Single-residue replacements in a minibinder against the bacterial addiction module toxin RelE

Target sequence: MILTFYIISDIIIVQSKPTGFAGRWSLIREVELYSTADGDEPVADFLNSLPPKHQAKAFHEIDLLAEFGNALKEPYVKHIKGDIWELRIRFSSDISRIFYFTWQADTIVLLHGFVKKTQKTPPREIGTAQKRMEDFKHRNS

Starting binder sequence: PLVNPALVVYLANLYRKARERGGKNDFWKERIIRAVYRILFRLEGPEFEYFRRRLERFEKEPGPSPAFFQYTKDFLELLARRLEEQ

Predicted structure:
Amino acid sequence: MILTFYIISDIIIVQSKPTGFAGRWSLIREVELYSTADGDEPVADFLNSLPPKHQAKAFHEIDLLAEFGNALKEPYVKHIKGDIWELRIRFSSDISRIFYFTWQADTIVLLHGFVKKTQKTPPREIGTAQKRMEDFKHRNS
Amino acid sequence: PLVNPALVVYLANLYRKARERGGKNDFWKERIIRAVYRILFRLEGPEFEYFRRRLERFEKEPGPSPAFFQYTKDFLELLARRLEEQ
């Protein structure tokens, strides 16, 4: 085994050897929450607002997105506009969406969650996600 | 059964992120709990049963606690030792 972990004073340091054992295993993407300048995390608040089984389904879909990324296709994800994609969540008759983008190839940034009440996504929801993506890019560049 | 090193790296990164963000909400704790269950699903032995029993308690608590972070760190240390043995 060439993958080595060091845990020192609550800091976890991951090391891999050049021999390429880590190349036999795909790394799972990190997931980030968009945070407002005031420290609010809108997608966390959205998830907390969901009924328990719908919430569990949403976390499951986030896990799949982290593991498979761009290998996920419809109906799990759909391209919306520019760099913005939607994660599609359905539990029974309950339908929701989480808008996200991929930052620096390895990080999924969750931007905006909402319950889908109409067949078409309201432009307002897309606009919110676009503003948050630009804010995230600005503050993390 | 073998420990999947990709899942261990994933859990380690979740732990680091959760430490940085603190306990504002349950998002990071829920992600950690799910990753720990996923790792434990195929593992057997008394050391893993210890972690399985403790996880059920943490699942019911609001927010991540210092005890939950220590539990996760201890589990990562066990997994690291197991990977060295594989």

All structures, and all judgments of whether a replacement strengthened, weakened or preserved binding, were computed rather than measured.

1. The binder was altered by E30I, which tightened its predicted grip on the target. Both Glu30 and its replacement, in binder helix 2, lay against target Phe59. A branched hydrocarbon probably suited this aromatic ring better than a carboxylate, which is costly to shield from water. The gain came despite lost packing elsewhere, including that of binder Trp28 on target Leu33. This variant became the parent sequence.

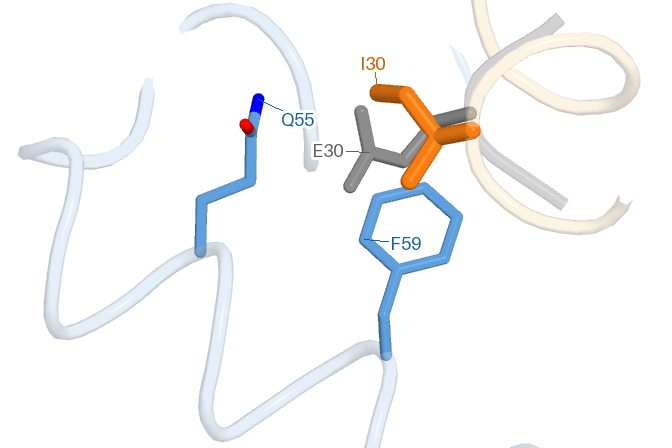
E30I beside target Gln55 and Phe59, with the old side chain in gray, the new one in orange and target residues in blue. Here and below, any dashes link polar atoms that lie close in one sampled model; the text follows the consensus of the predictions, so the two can differ.

2. Following I30K, the binder was expected to bind less tightly than the parent sequence. Lysine kept the contact with target Phe59 and also reached target Gln55, to which it formed a hydrogen bond. That bond apparently did not make up for returning a charged, flexible side chain to a nonpolar site. Ile30 was retained.

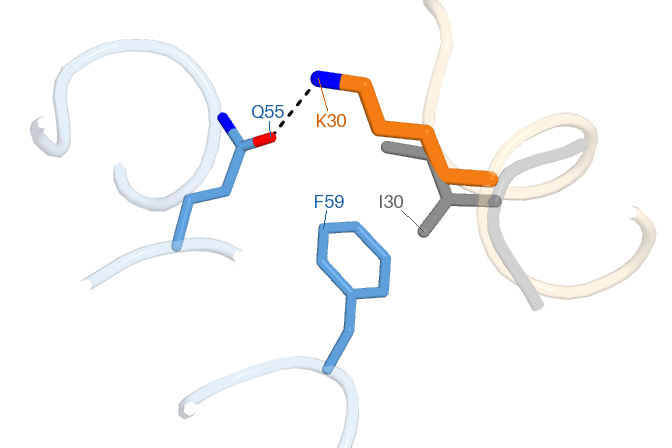
I30K with target Gln55 and Phe59.

3. N25E made the binder a far looser one in the prediction. Asn25, in the loop before binder helix 2, had hydrogen-bonded to target Glu41 and rested against target Ala44, whereas glutamate made no lasting contact. An amide can donate a hydrogen bond to a carboxylate, but a second carboxylate would be repelled, which plausibly accounted for the loss. The replacement was discarded.

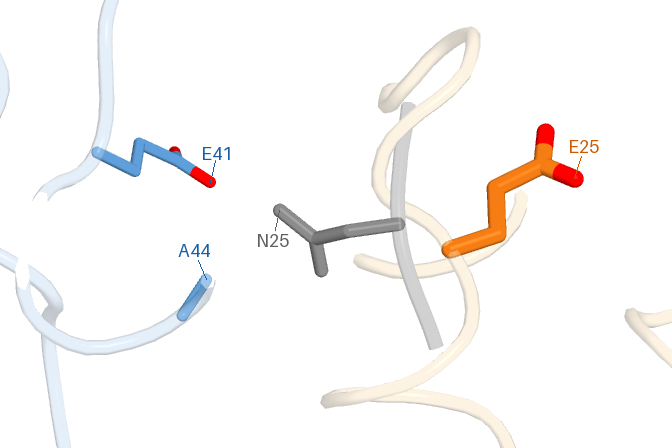
N25E with target Glu41 and Ala44.

4. The binder was altered by A80E, and its modelled grip loosened. Ala80, in binder helix 4, had no stable target contact in the parent sequence. Glutamate reached target Thr4, but the binder shifted and its Arg19 lost a salt bridge to target Asp10. A larger, charged side chain may have fitted poorly beside the target's mostly hydrophobic N-terminal stretch. Ala80 was kept.

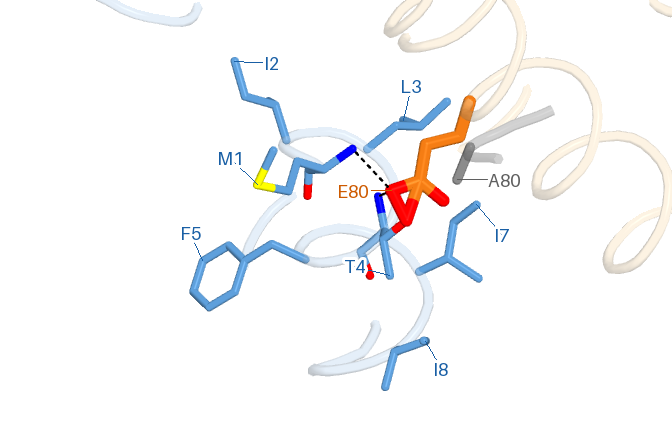
A80E near target residues Met1 to Phe5, Ile7 and Ile8.

5. Following E77L, the binder was predicted to bind about as tightly as the parent sequence. Glu77, in binder helix 4, had only grazed target Ile7, while leucine settled against target Ile11. The new hydrophobic contact brought no evident benefit, suggesting a peripheral position, and the replacement was not adopted.

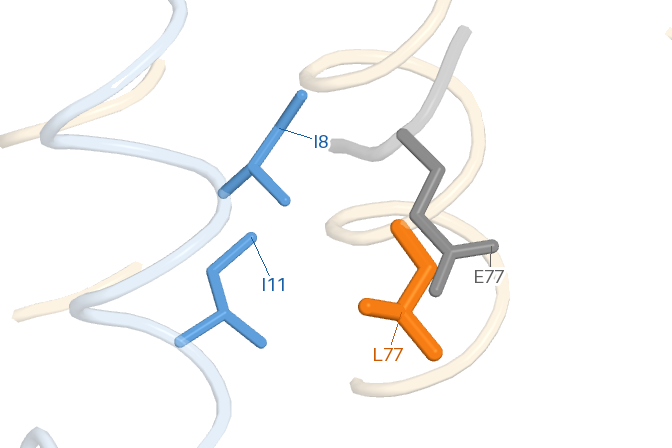
E77L with target Ile8 and Ile11.

6. F27W was predicted to make a looser binder than the parent sequence. Phe27, in binder helix 2, occupied a hydrophobic pocket formed by target Val31, Leu33, Leu47, Phe59 and Leu110. Tryptophan kept these neighbors and added target Ile62, but the binder moved, and salt bridges from binder Arg19 to target Asp10 and from binder Arg31 to target Asp63 were lost. The indole was probably too large to enter without displacing the binder. Phe27 stayed.

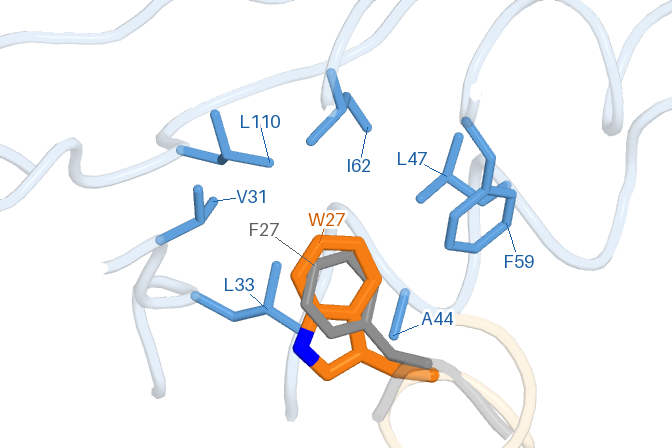
F27W among target Val31, Leu33, Ala44, Leu47, Phe59, Ile62 and Leu110.

7. The binder was altered by F27A, which greatly loosened its computed grip. No reliable bound arrangement was obtained, so the contacts of alanine could not be described. A methyl group would presumably leave most of the pocket empty. Together with the tryptophan result, this suggested that the site needed a side chain close to phenylalanine in size. The variant was discarded.

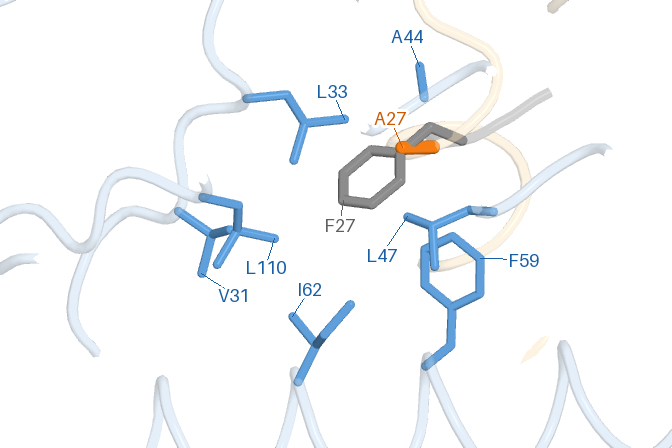
F27A with the target pocket residues Val31, Leu33, Ala44, Leu47, Phe59, Ile62 and Leu110.

8. Following K24V, the binder was expected to bind far less tightly. Lys24, in the binder loop next to Asn25, had formed a hydrogen bond to the backbone of target Gly39 and a salt bridge with target Glu41. Valine, short and uncharged, could form neither and had no persistent target contact. This acidic target loop appeared to favor hydrogen-bond donors and positive charge. Lys24 was retained.

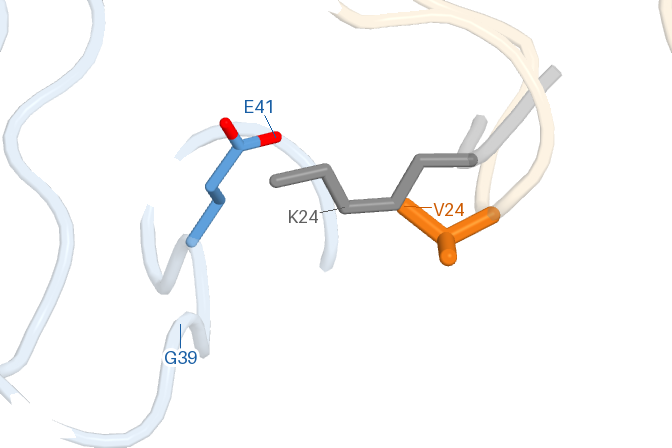
K24V with target Gly39 and Glu41.

9. R31M made the binder, in the prediction, tighter than the parent sequence. Arg31, in binder helix 2, had lain against target Val31 and Phe59 while forming a salt bridge with target Asp63. Methionine gave up the bridge, kept the nonpolar contacts and added target Ile62. Elsewhere, binder Ala6 and Leu7 gained contact with target Ile28, and binder Tyr10 with target Ala66, while binder Arg34 left target His60. A flexible, uncharged side chain probably suited the edge of the hydrophobic pocket better than a partly buried charge. This variant, carrying E30I and R31M, became the parent sequence.

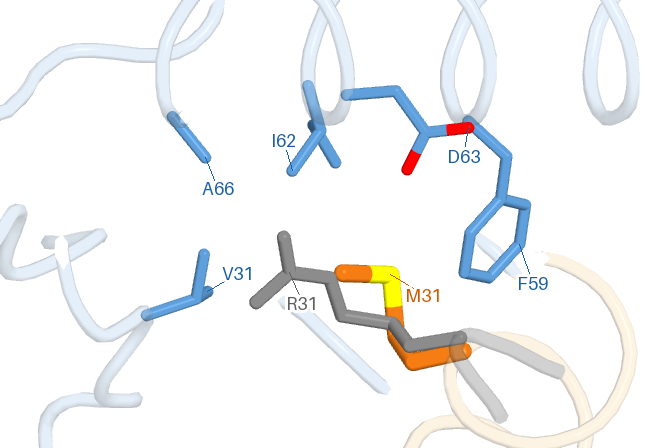
R31M with target Val31, Phe59, Ile62, Asp63 and Ala66.

10. The binder was altered by E77R, and its predicted grip stayed about as it was. Arginine rested against target Ile7, as glutamate had, and binder Leu76 and Leu83 gained contacts with target Ile12 and Phe5, respectively. Since neither leucine nor a reversed charge had mattered, position 77 seemed to contribute little that depended on side-chain chemistry. Glu77 was kept.

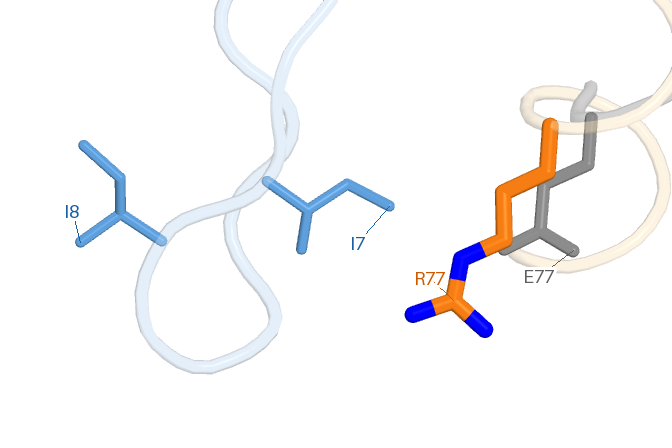
E77R with target Ile7 and Ile8.

11. Following P5V, the binder was expected to bind about as tightly as the parent sequence. Pro5, at the start of binder helix 1, had lain against target Trp25, which valine only brushed. Binder Val9 and Arg34 gained packing, while the salt bridge from binder Arg19 to target Asp10 and a hydrogen bond from binder Trp28 to target Glu41 disappeared. These changes either balanced or counted for little. The replacement was not carried forward.

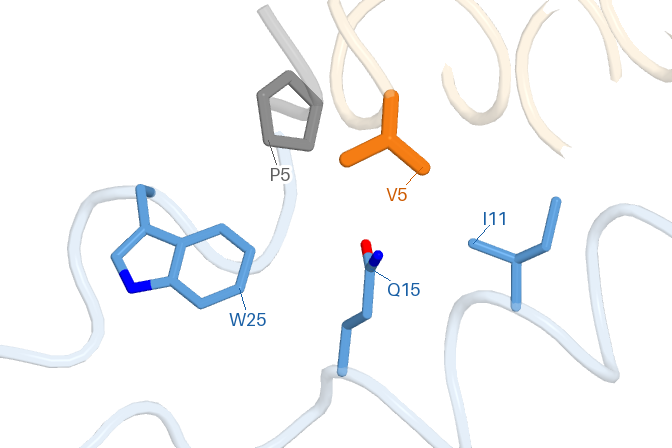
P5V with target Ile11, Gln15 and Trp25.

12. Y15R left the binder neither tighter nor looser in the prediction. Tyr15, in binder helix 1, had rested on target Ile12. Arginine made only glancing contact with that residue and with target Asp10, forming no salt bridge, although binder Arg19 gained a hydrogen bond to the Asp10 backbone. The aromatic contact appeared dispensable, but with no gain the parent sequence was unchanged.

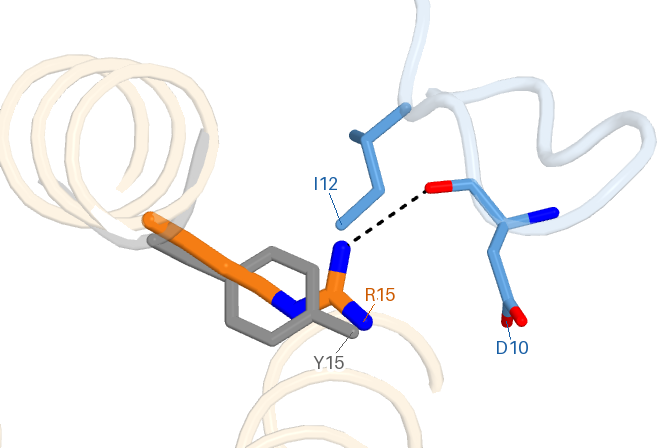
Y15R with target Asp10 and Ile12.

13. The binder was altered by P5E, with its modelled grip essentially preserved. Like valine, glutamate made only faint contact with target Trp25. Binder Trp28 lost its contacts with target Glu32 and Glu41, and binder Arg34 regained target His60. Tolerance of both a nonpolar and an acidic replacement implied that the proline's packing contributed little. Pro5 remained.

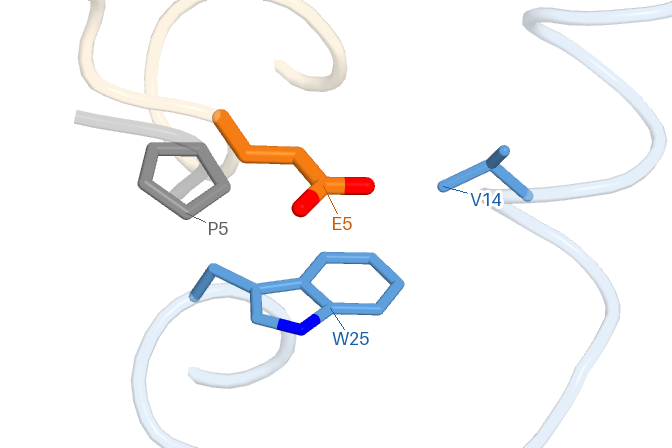
P5E with target Val14 and Trp25.

14. Following L76M, the binder was predicted to bind about as tightly as before. Leu76, in binder helix 4, had been in marginal contact with target Ile7 and Ile12, and methionine had no consistent target partner. Binder Tyr10 gained contact with target Val31. There had probably been little to lose at position 76, and the replacement was not adopted.

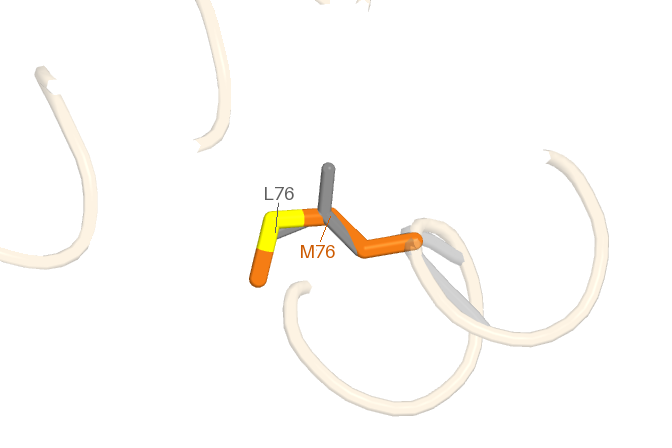
L76M, with the old binder superimposed on the new pose and no target residue near enough to be drawn.

15. I30V was predicted to make the binder neither tighter nor looser than the parent sequence. Valine lay against target Phe59 just as isoleucine had, and binder Leu83 picked up target Phe5. With both branched residues comparable, and glutamate and lysine both less favorable than isoleucine, nonpolar character seemed to matter more here than exact length. Ile30 was retained.

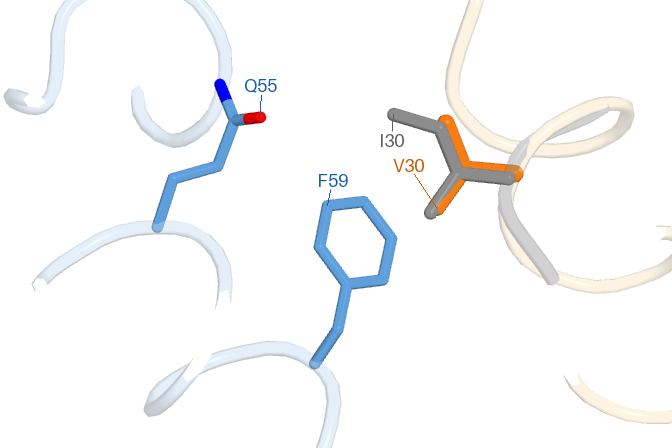
I30V with target Gln55 and Phe59.

16. The binder was altered by K17F, and its predicted grip was greatly loosened. Lys17, in binder helix 1, had formed salt bridges with Glu30 and Glu32 on a target strand. Phenylalanine still lay against target Glu30 but offered no charge to either carboxylate, which was the likely cause. Binder Arg19, Asn25 and Trp28 also lost contacts with target Asp10, Ala44 and Val31, respectively. The variant was discarded.

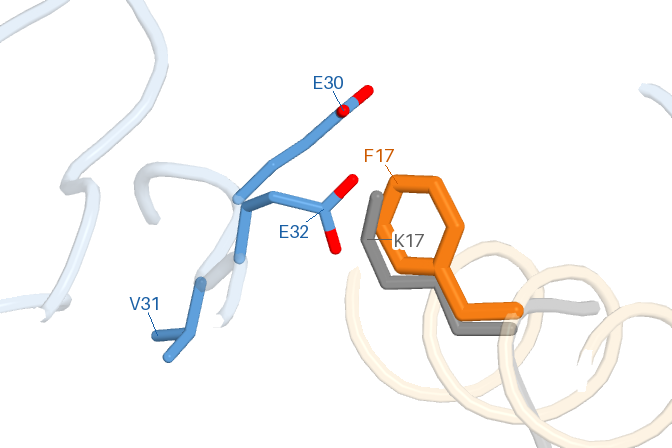
K17F with target Glu30, Val31 and Glu32.

17. Following Y15K, the binder was expected to bind about as tightly as the parent sequence. Lysine gave up the tyrosine's contact with target Ile12 and found no steady substitute. The binder shifted: its Asn4 reached target Trp25, its Arg21 and Trp28 lost their bonds to target Glu41, and its Phe27 left target Ala44. The contacts did not explain why these losses cost so little, although the result agreed with the tolerance of arginine here. Tyr15 was kept.

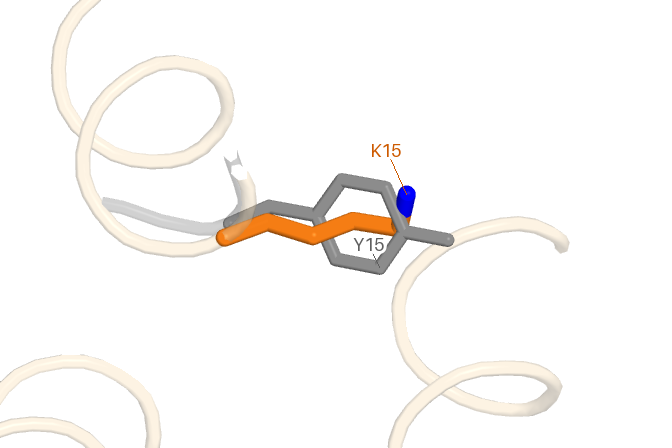
Y15K, with the old binder superimposed on the new pose and no target residue near enough to be drawn.

18. V9I made the binder neither tighter nor looser in the computation. Val9, in binder helix 1, had skimmed target Leu3, Val14, Trp25 and Leu27. The longer isoleucine packed more fully against Leu3 and Val14, and binder Leu76 and Leu83 gained contacts with target Ile12 and Phe5. Extra hydrophobic contact in this region again brought no clear benefit, and the parent sequence stood.

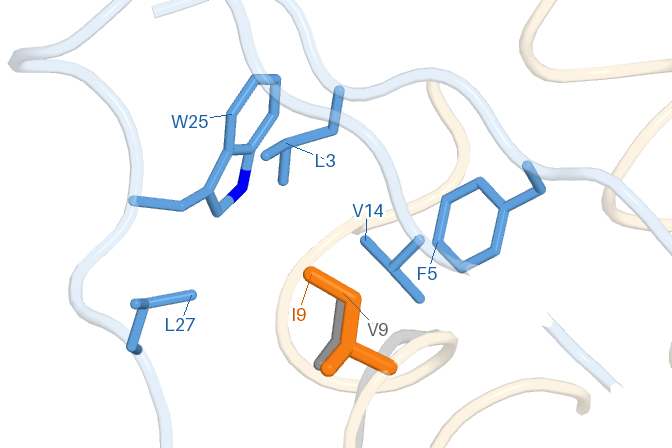
V9I with target Leu3, Phe5, Val14, Trp25 and Leu27.

19. The binder was altered by R34M, which loosened its predicted grip. Arg34, in binder helix 2, had lain against target Phe59 and formed a salt bridge with target Asp63. Methionine touched target Ile7, Phe59, His60 and Asp63 but could not pair with the charge. The binder shifted, gaining a salt bridge from its Arg38 to Asp63 and some packing, while its Pro5, Arg19 and Phe27 lost contacts. The exchange that had helped at position 31 probably hurt here because Arg34 had become the remaining charged partner of Asp63. Arg34 was retained.

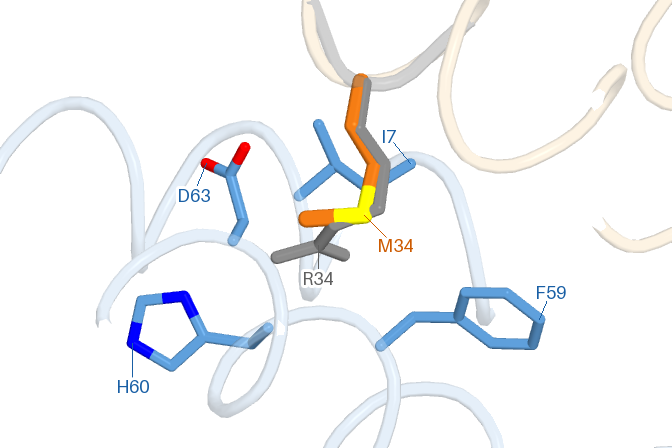
R34M with target Ile7, Phe59, His60 and Asp63, the old binder being superimposed on the new pose.

The best design carried E30I and R31M. It was predicted to bind far more tightly than the starting binder, and its interface was modelled with confidence.

Final binder sequence: PLVNPALVVYLANLYRKARERGGKNDFWKIMIIRAVYRILFRLEGPEFEYFRRRLERFEKEPGPSPAFFQYTKDFLELLARRLEEQ

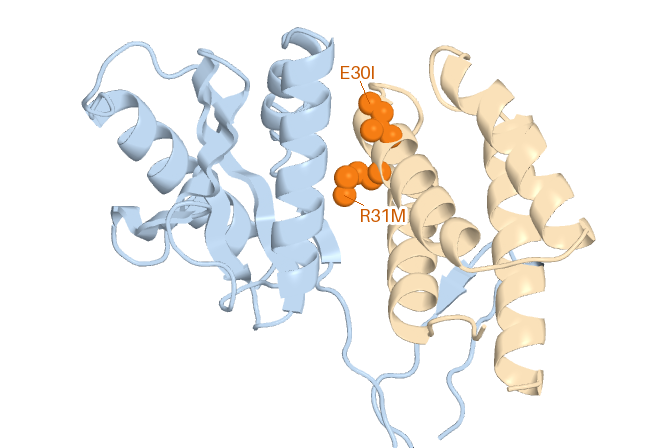
The final complex, with the target in pale blue, the binder in pale orange and the side chains that differ from the start as orange spheres.

Overall, the predictions favored a nonpolar core on binder helix 2. At position 27, phenylalanine filled the pocket lined by target Val31, Leu33, Leu47, Phe59 and Leu110, where tryptophan appeared too large and alanine too small. Position 30 favored isoleucine or valine against target Phe59, and position 31 favored methionine over arginine beside target Val31, Phe59 and Ile62.

Around this core, the predictions favored positive charges and hydrogen-bond donors facing the target's acidic residues: binder Lys17 for target Glu30 and Glu32, binder Asn25 for target Glu41, and binder Arg34 for target Asp63. Lysine was also strongly preferred to valine at binder position 24, although it was not among the final model's contacts. Binder positions 5, 9, 15, 76 and 77 tolerated the replacements tried but gained nothing from them. The predictions argued against charges at binder positions 30 and 31, glutamate at positions 25 and 80, and trading the salt bridges of Lys17, Lys24 or Arg34 for nonpolar side chains.